Researcher: The target is an AraC-type arabinose-binding/dimerisation domain-containing protein from Odoribacteraceae, possibly just one domain of it.

Target sequence: MREYGENSTMNQNDNVSLNFTMNKHDMGEKVKRETFAYNLTLILLKGEARIEIPGTGSHDLHREELTFIPAETTYQLNITRDCLILEIRFKEISNLFCRLFFKHLTTLCKNVTYRFMPLPSCSAMKDYIEKVTTFMNARDASILTPDYELFVILGVYYPRSTIANFLYPYLLTIKP

Starting nanobody, numbered sequentially along the chain: EVQLVESGGGLVQAGGSLRLSCVASGITISTDYMAWYRQPPGNERDWVATILGGDIMYADSVKGRFTVSRDNAKNTLYLQMNSLEPEDTATYYCWDAEHSIWGQGTLVTVSS

The predicted pose of the binder on its target:
Amino acid sequence: MREYGENSTMNQNDNVSLNFTMNKHDMGEKVKRETFAYNLTLILLKGEARIEIPGTGSHDLHREELTFIPAETTYQLNITRDCLILEIRFKEISNLFCRLFFKHLTTLCKNVTYRFMPLPSCSAMKDYIEKVTTFMNARDASILTPDYELFVILGVYYPRSTIANFLYPYLLTIKP
Amino acid sequence: EVQLVESGGGLVQAGGSLRLSCVASGITISTDYMAWYRQPPGNERDWVATILGGDIMYADSVKGRFTVSRDNAKNTLYLQMNSLEPEDTATYYCWDAEHSIWGQGTLVTVSS
Repeated sequence: MREYGENSTMNQNDNVSLNFTMNKHDMGEKVKRETFAYNLTLILLKGEARIEIPGTGSHDLHREELTFIPAETTYQLNITRDCLILEIRFKEISNLFCRLFFKHLTTLCKNVTYRFMPLPSCSAMKDYIEKVTTFMNARDASILTPDYELFVILGVYYPRSTIANFLYPYLLTIKP
Repeated sequence: EVQLVESGGGLVQAGGSLRLSCVASGITISTDYMAWYRQPPGNERDWVATILGGDIMYADSVKGRFTVSRDNAKNTLYLQMNSLEPEDTATYYCWDAEHSIWGQGTLVTVSS
């Protein structure tokens, strides 16, 4: 229903749409997936798995490390112990902080030789992951923190050239 | 015969220092994404520090006390550990992401 009372205060430029899912996988599974239009950050919460990305190779996933897989990518997970994986997806980001952050990172990309690398979790990132998983498990949890918190943590607690490498495939798609 | 071999572990009293070495053979590690991990007794491996090019990152628990460096001429990654605490007791592992290999580990025991 659209009857209002409309409250008029809205700042659309500060929003980031992150989609969160958690998936369980059994040992022995080979899971083929596609990112389609979404950029994906994969986080192994428990268990063991390897990821295969055509053209990039095969890599072990470690607990609480972030793995970035850009849009339009096919990948396969080979599950070696029962696991739980948190997946964070985004398409377009309009938040002002994020746009300025990514614009800065794109200037660093000229000096980056891209390497596929998982990103370890600092304490702030571990706290963020725990917060997200708690909200996802609770039916009546508070609304999640602002979507941009992930990128604030990356910008504050990680070296900028490291994050430029981590997000490199996405950053190449962004216009200045 | 690609391998990473850690050394320099041992028993040290709280407040003391140790320097760990990770010597690579069969590969050149000069620009590789590499890390130190540690496994406390009865626990899972925890991240300690990472080096990629000139960027070095540390876990909050070791920041200011541990220092990573790399000597390309010796094909060696170092972990200098200062102001050691009993909570630093663990087997320390060197890892090379580019080649997906671990060292065998070196034990560090910090007594109170």

Modeller: All structures here are computed, and every binding outcome is judged from those predicted interfaces rather than measured.

Researcher: Where does the Tyr33Trp mutant stand against the starting design, our reference, in predicted binding?

Modeller: Behind it. Tyr33, in the binder's CDR1, rests against the target's loop residues Met117 and Pro118 and hydrogen-bonds to the Pro118 backbone. Tryptophan is bulkier and lacks the hydroxyl, which may spoil that fit, but the mutant has no reliable placement from which to read new contacts.

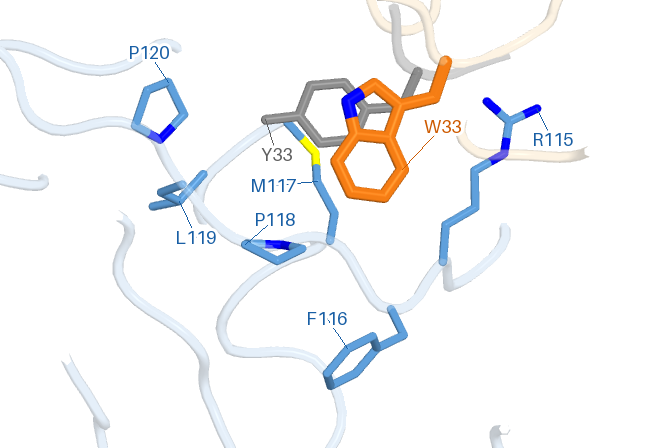
Tyr33Trp beside target residues Arg115 to Pro120, with the old side chain gray, the new one orange and the target's residues blue. Each close-up shows one of several predicted models, with close polar atoms joined by dashes; the discussion ignores those that don't recur across predictions.

Researcher: Is predicted binding lower or higher after Tyr33Asn?

Modeller: Lower, and again the complex is uncertain. Asparagine can form hydrogen bonds, but it is probably too short to reach the target's Pro118 backbone, and it has no ring to lay against Met117.

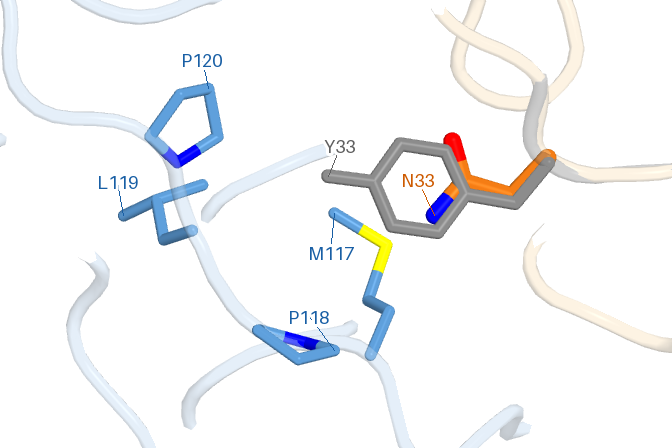
Tyr33Asn laid onto the reference pose, near target residues Met117 to Pro120.

Researcher: Summarise the binding consequence of Met57Tyr.

Modeller: Greatly reduced binding is predicted. The binder's Met57, in CDR2, nestles among the target's Pro120, Tyr158, Pro159 and Thr162. A flexible, nonpolar chain can mould itself to that surface in a way a rigid ring may not. That is an inference, since the mutant cannot be positioned with confidence.

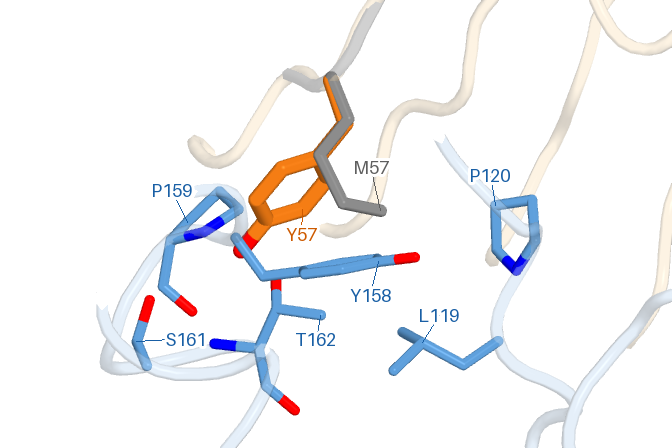
Met57Tyr laid onto the reference pose, among target residues Pro120, Tyr158, Pro159 and Thr162.

Researcher: Does Ile56Tyr favour or disfavour binding?

Modeller: It disfavours binding in the prediction. Ile56 is also in the binder's CDR2 but has no lasting contact with the target, and the tyrosine mutant yields no trustworthy complex. The contacts don't explain the loss.

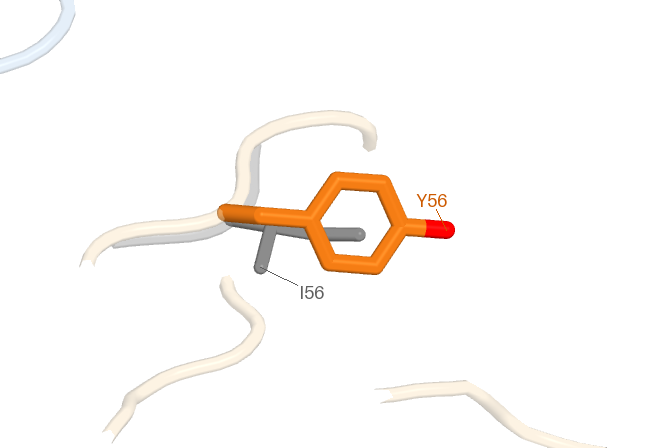
Ile56Tyr, with no target residue close enough to be drawn.

Researcher: What consequence does Ala97Asn have?

Modeller: Predicted binding becomes stronger, and this mutant becomes the reference. Ala97, in the binder's CDR3, has no consistent hold on the target, whereas asparagine hydrogen-bonds to the backbone of the target's Phe116. Its amide seems to supply a partner that a methyl group cannot. The binder's framework Tyr37 also gains a hydrogen bond to the target's His62, which may contribute.

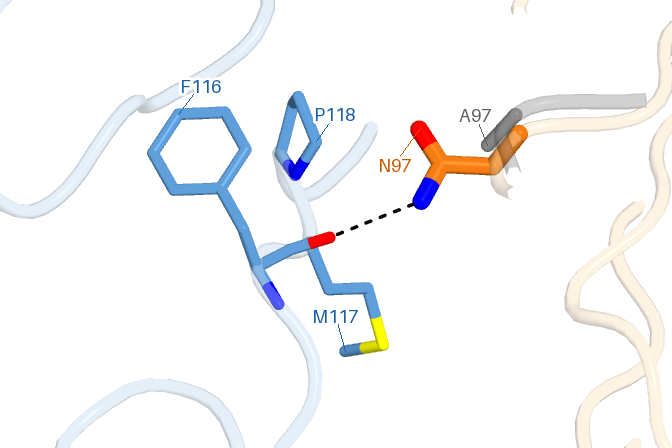
Ala97Asn beside target residues Phe116, Met117 and Pro118.

Researcher: Does the Ile56Leu mutant hold on to the target more tightly?

Modeller: Seemingly yes, by the prediction, so Leu56 joins Asn97 in the reference. Neither isoleucine nor leucine makes steady contact with the target. Since leucine helps here and tyrosine hurts, this position might influence how the binder's neighbouring Asp55 and Met57 are presented, but the contacts offer no evidence for that.

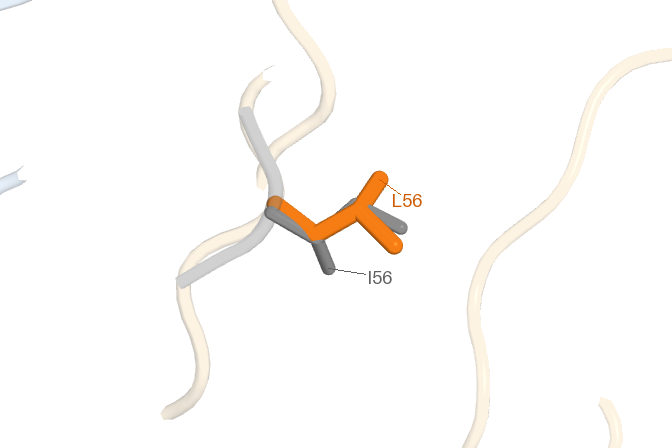
Ile56Leu, with no target residue near enough to appear.

Researcher: Where does Ser100His stand relative to the reference?

Modeller: Far behind in predicted binding. Ser100, in the binder's CDR3, only grazes Ser58 and His59 on a target strand. Histidine lies against His59 and hydrogen-bonds to it, but the binder's Tyr37 stops packing against the target's His62. The larger side chain may win its local contact by disturbing the fit nearby, though that hardly accounts for so large a drop.

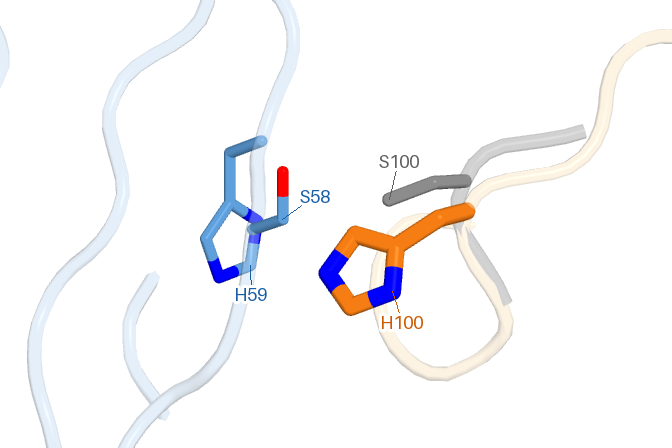
Ser100His next to target residues Ser58 and His59.

Researcher: Is binding lower or higher after Asp32Ile?

Modeller: Lower, as modelled. At this CDR1 position, aspartate and isoleucine both merely brush the target's Arg115. The binder's Thr31 gains a hydrogen bond to that arginine, while its Leu52 loses contact with it. Removing a negative charge near a positive side chain could be the cost, even without a direct salt bridge.

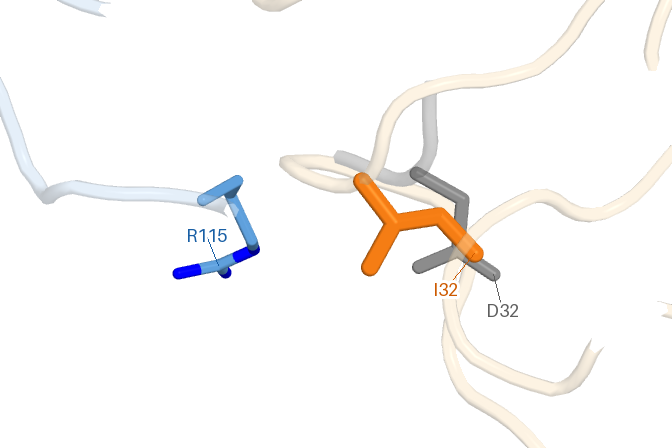
Asp32Ile near the target's Arg115.

Researcher: Summarise what Met57Tyr does with Asn97 and Leu56 in place.

Modeller: Predicted binding is again sharply reduced. The reference's methionine still lies against the target's Pro120, Tyr158, Pro159 and Thr162, and the tyrosine mutant has no dependable binding arrangement. The two retained edits don't appear to make room for the ring.

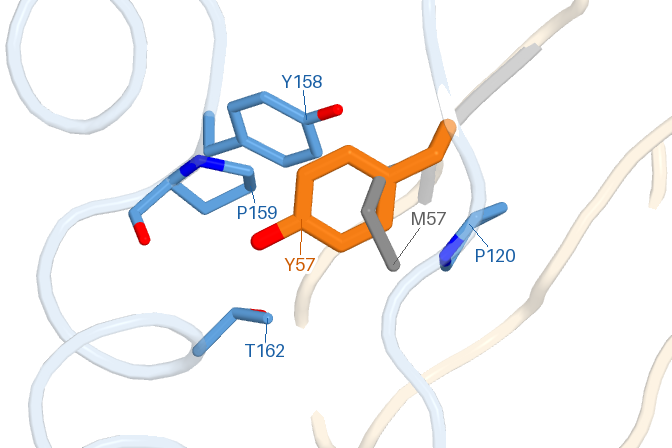
Met57Tyr superimposed on the reference pose, with target residues Pro120, Tyr158, Pro159 and Thr162.

Researcher: Comment on whether Asp55Ser favours or disfavours binding.

Modeller: The prediction disfavours it strongly. Asp55, in the binder's CDR2, touches the target's Pro159 and hydrogen-bonds to the helix residues Ser161 and Thr162, including the Thr162 backbone. Serine keeps the Pro159 contact and the bond to Ser161 but loses both kinds of bond to Thr162. A carboxylate can accept several hydrogen bonds at once, which a shorter side chain with a single hydroxyl apparently cannot match.

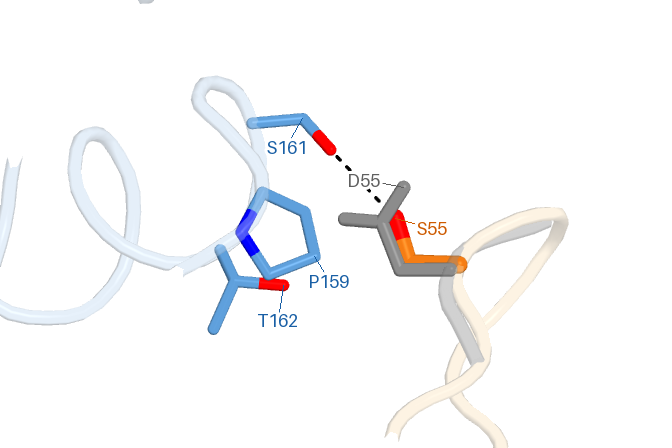
Asp55Ser with target residues Pro159, Ser161 and Thr162.

Researcher: What consequence does Leu52Phe have for binding?

Modeller: It is predicted to become stronger, and Phe52 is carried into the reference. Leu52, in the binder's CDR2, currently lies against the target's Arg115 and Met117. Phenylalanine keeps both and also reaches Asn165 on the helix, so its broad face probably covers this patch better. Aromatic rings generally pair well with arginine and methionine. Elsewhere, the binder's Thr31 gains a hydrogen bond to Arg115, while its Met57 loses contact with the target's Pro120 and Tyr158.

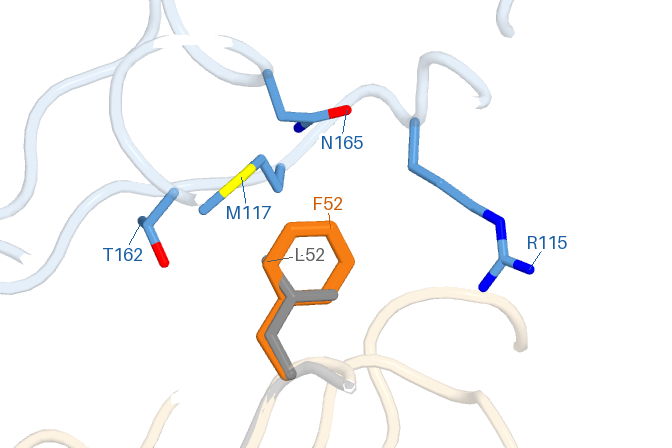
Leu52Phe among target residues Arg115, Met117, Thr162 and Asn165.

Researcher: With Phe52 present, does Met57Tyr grip the target more tightly?

Modeller: Seemingly not; its predicted grip is far looser. The binder's Met57 now touches only the target's Pro159 and Thr162, yet tyrosine still leaves the complex without a credible placement. The same result in each background suggests that the ring itself is a poor fit.

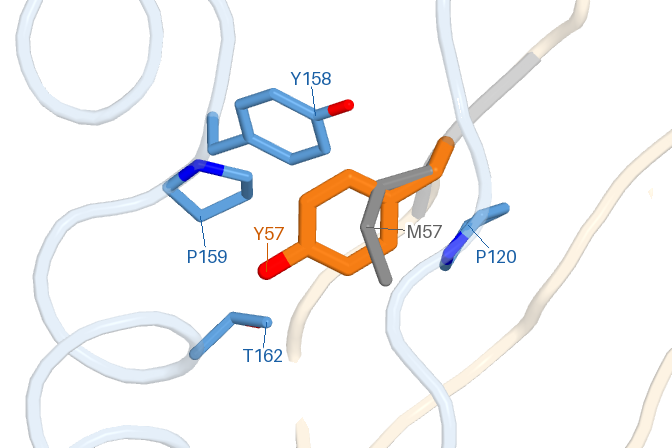
Met57Tyr overlaid on the reference pose, near target residues Pro120, Tyr158, Pro159 and Thr162.

Researcher: Where does the Asn97Lys mutant stand?

Modeller: About level with the reference in predicted binding, so Asn97 stays. Lysine preserves the hydrogen bond to the target's Phe116 backbone and lays its long chain against Met117 and Pro118. The binder's Met57 regains the target's Pro120 and Tyr158, but Thr31 loses a hydrogen bond to the target's Arg115, and Tyr37 stops packing against the target's Glu65. These changes may cancel, with the backbone bond being what both side chains usefully share.

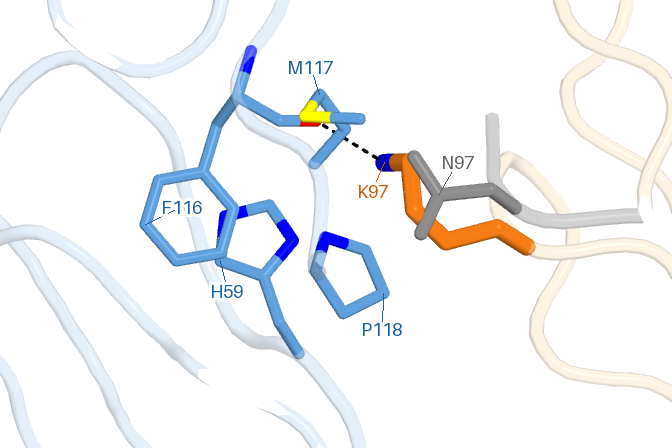
Asn97Lys with target residues His59, Phe116, Met117 and Pro118.

Researcher: Is predicted binding lower or higher after Phe52Trp?

Modeller: Lower, so Phe52 remains. Tryptophan meets the same target residues: Arg115, Met117 and Asn165. The binder's Met57 recovers the target's Pro120 and Tyr158, but its Tyr33 and Tyr37 lose their packing against the target's Pro118 and Glu65, respectively. The double ring may shift the binder without reaching anything new. Phenylalanine looks the best size of the three residues compared here.

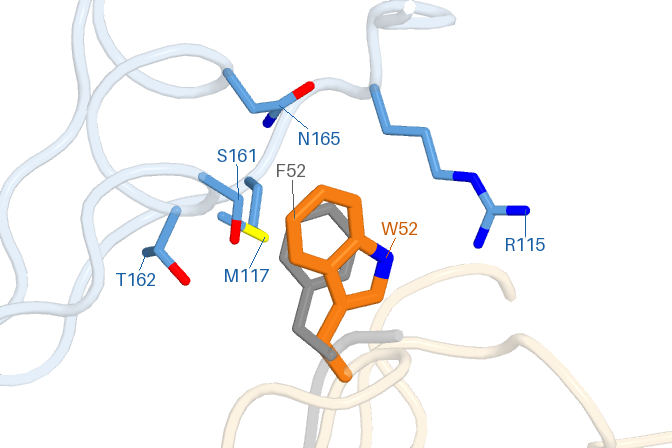
Phe52Trp with target residues Arg115, Met117, Ser161, Thr162 and Asn165.

Researcher: Summarise the binding consequence of Tyr33Phe.

Modeller: Reduced binding is predicted. This edit removes only the hydroxyl from the binder's residue. The ring still meets the target's Met117, but both the hydrogen bond and the packing with Pro118 disappear. Taken with the tryptophan and asparagine mutants, that suggests the site wants a ring that holds a hydrogen-bonding group at tyrosine's reach.

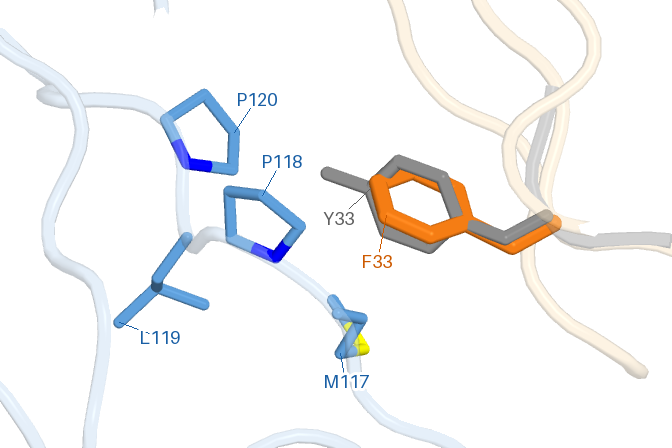
Tyr33Phe beside target residues Met117 to Pro120.

Researcher: Does Asn97Thr favour or disfavour binding?

Modeller: It disfavours binding in the model. Threonine only skims the target's His59, Phe116 and Pro118, and the Phe116 backbone bond is gone. The binder's Ser100 gains a bond to the target's Ser58 backbone, while Thr31 loses one to the target's Arg115 and Tyr37 loses its packing on the target's Glu65. Lysine incurs those same losses and holds level, which points to reach at position 97: asparagine and lysine can bond to Phe116, while alanine and threonine apparently cannot.

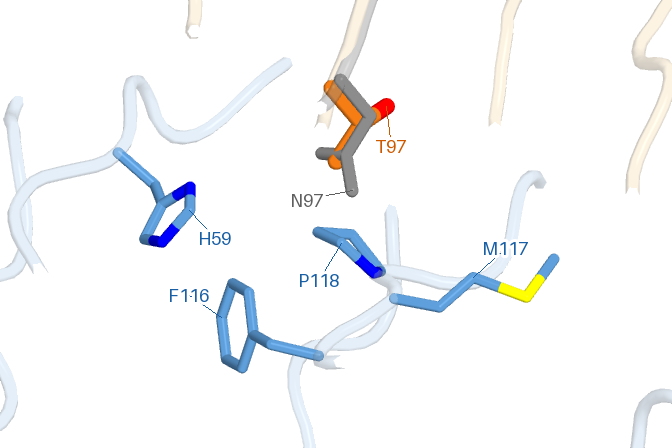
Asn97Thr near target residues His59, Phe116, Met117 and Pro118.

Researcher: Which design comes out best overall?

Modeller: The one carrying Leu52Phe + Ile56Leu + Ala97Asn. Its predicted binding is far better than the starting design's, and its interface is modelled with confidence.

Final sequence: EVQLVESGGGLVQAGGSLRLSCVASGITISTDYMAWYRQPPGNERDWVATIFGGDLMYADSVKGRFTVSRDNAKNTLYLQMNSLEPEDTATYYCWDNEHSIWGQGTLVTVSS

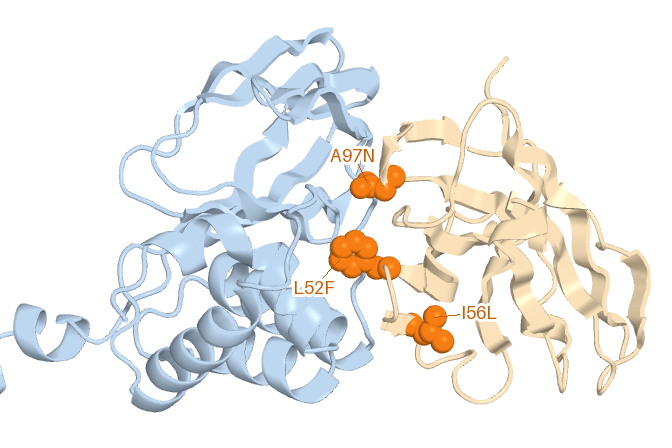
The whole final complex, with the target pale blue, the binder pale orange and the side chains that differ from the start as orange spheres.

Researcher: What does this target want from a binder?

Modeller: The predictions favour a close fit along the target's Arg115 to Pro120 loop, with hydrogen bonds to its backbone. On the binder, that means tyrosine at 33 for Pro118, asparagine or lysine at 97 for Phe116, and phenylalanine at 52 to span Arg115, Met117 and Asn165. Around the target's Pro159, Ser161 and Thr162, they favour the carboxylate of Asp55 and the flexible, nonpolar Met57. Leucine is preferred at 56, for reasons the contacts leave open.

Other binder residues support the modelled interface, though no edit tests them. Thr31 and Glu98 hold the target's Arg115, Glu44 and Asp46 form salt bridges with its Arg63, and Tyr37, Trp95 and Trp102 gather around its His62. The binder's Trp47 covers the target's Pro120 and Ser121, and its Asp60 bonds to the target's Ser123.

The predictions argue most strongly against tyrosine at 57, serine at 55 and histidine at 100. They also disfavour replacing Tyr33, enlarging 52 to tryptophan, or using tyrosine at 56, threonine at 97 or isoleucine at 32. Extra bulk appears worthwhile only when it makes a new contact while leaving the binder's main anchors in place.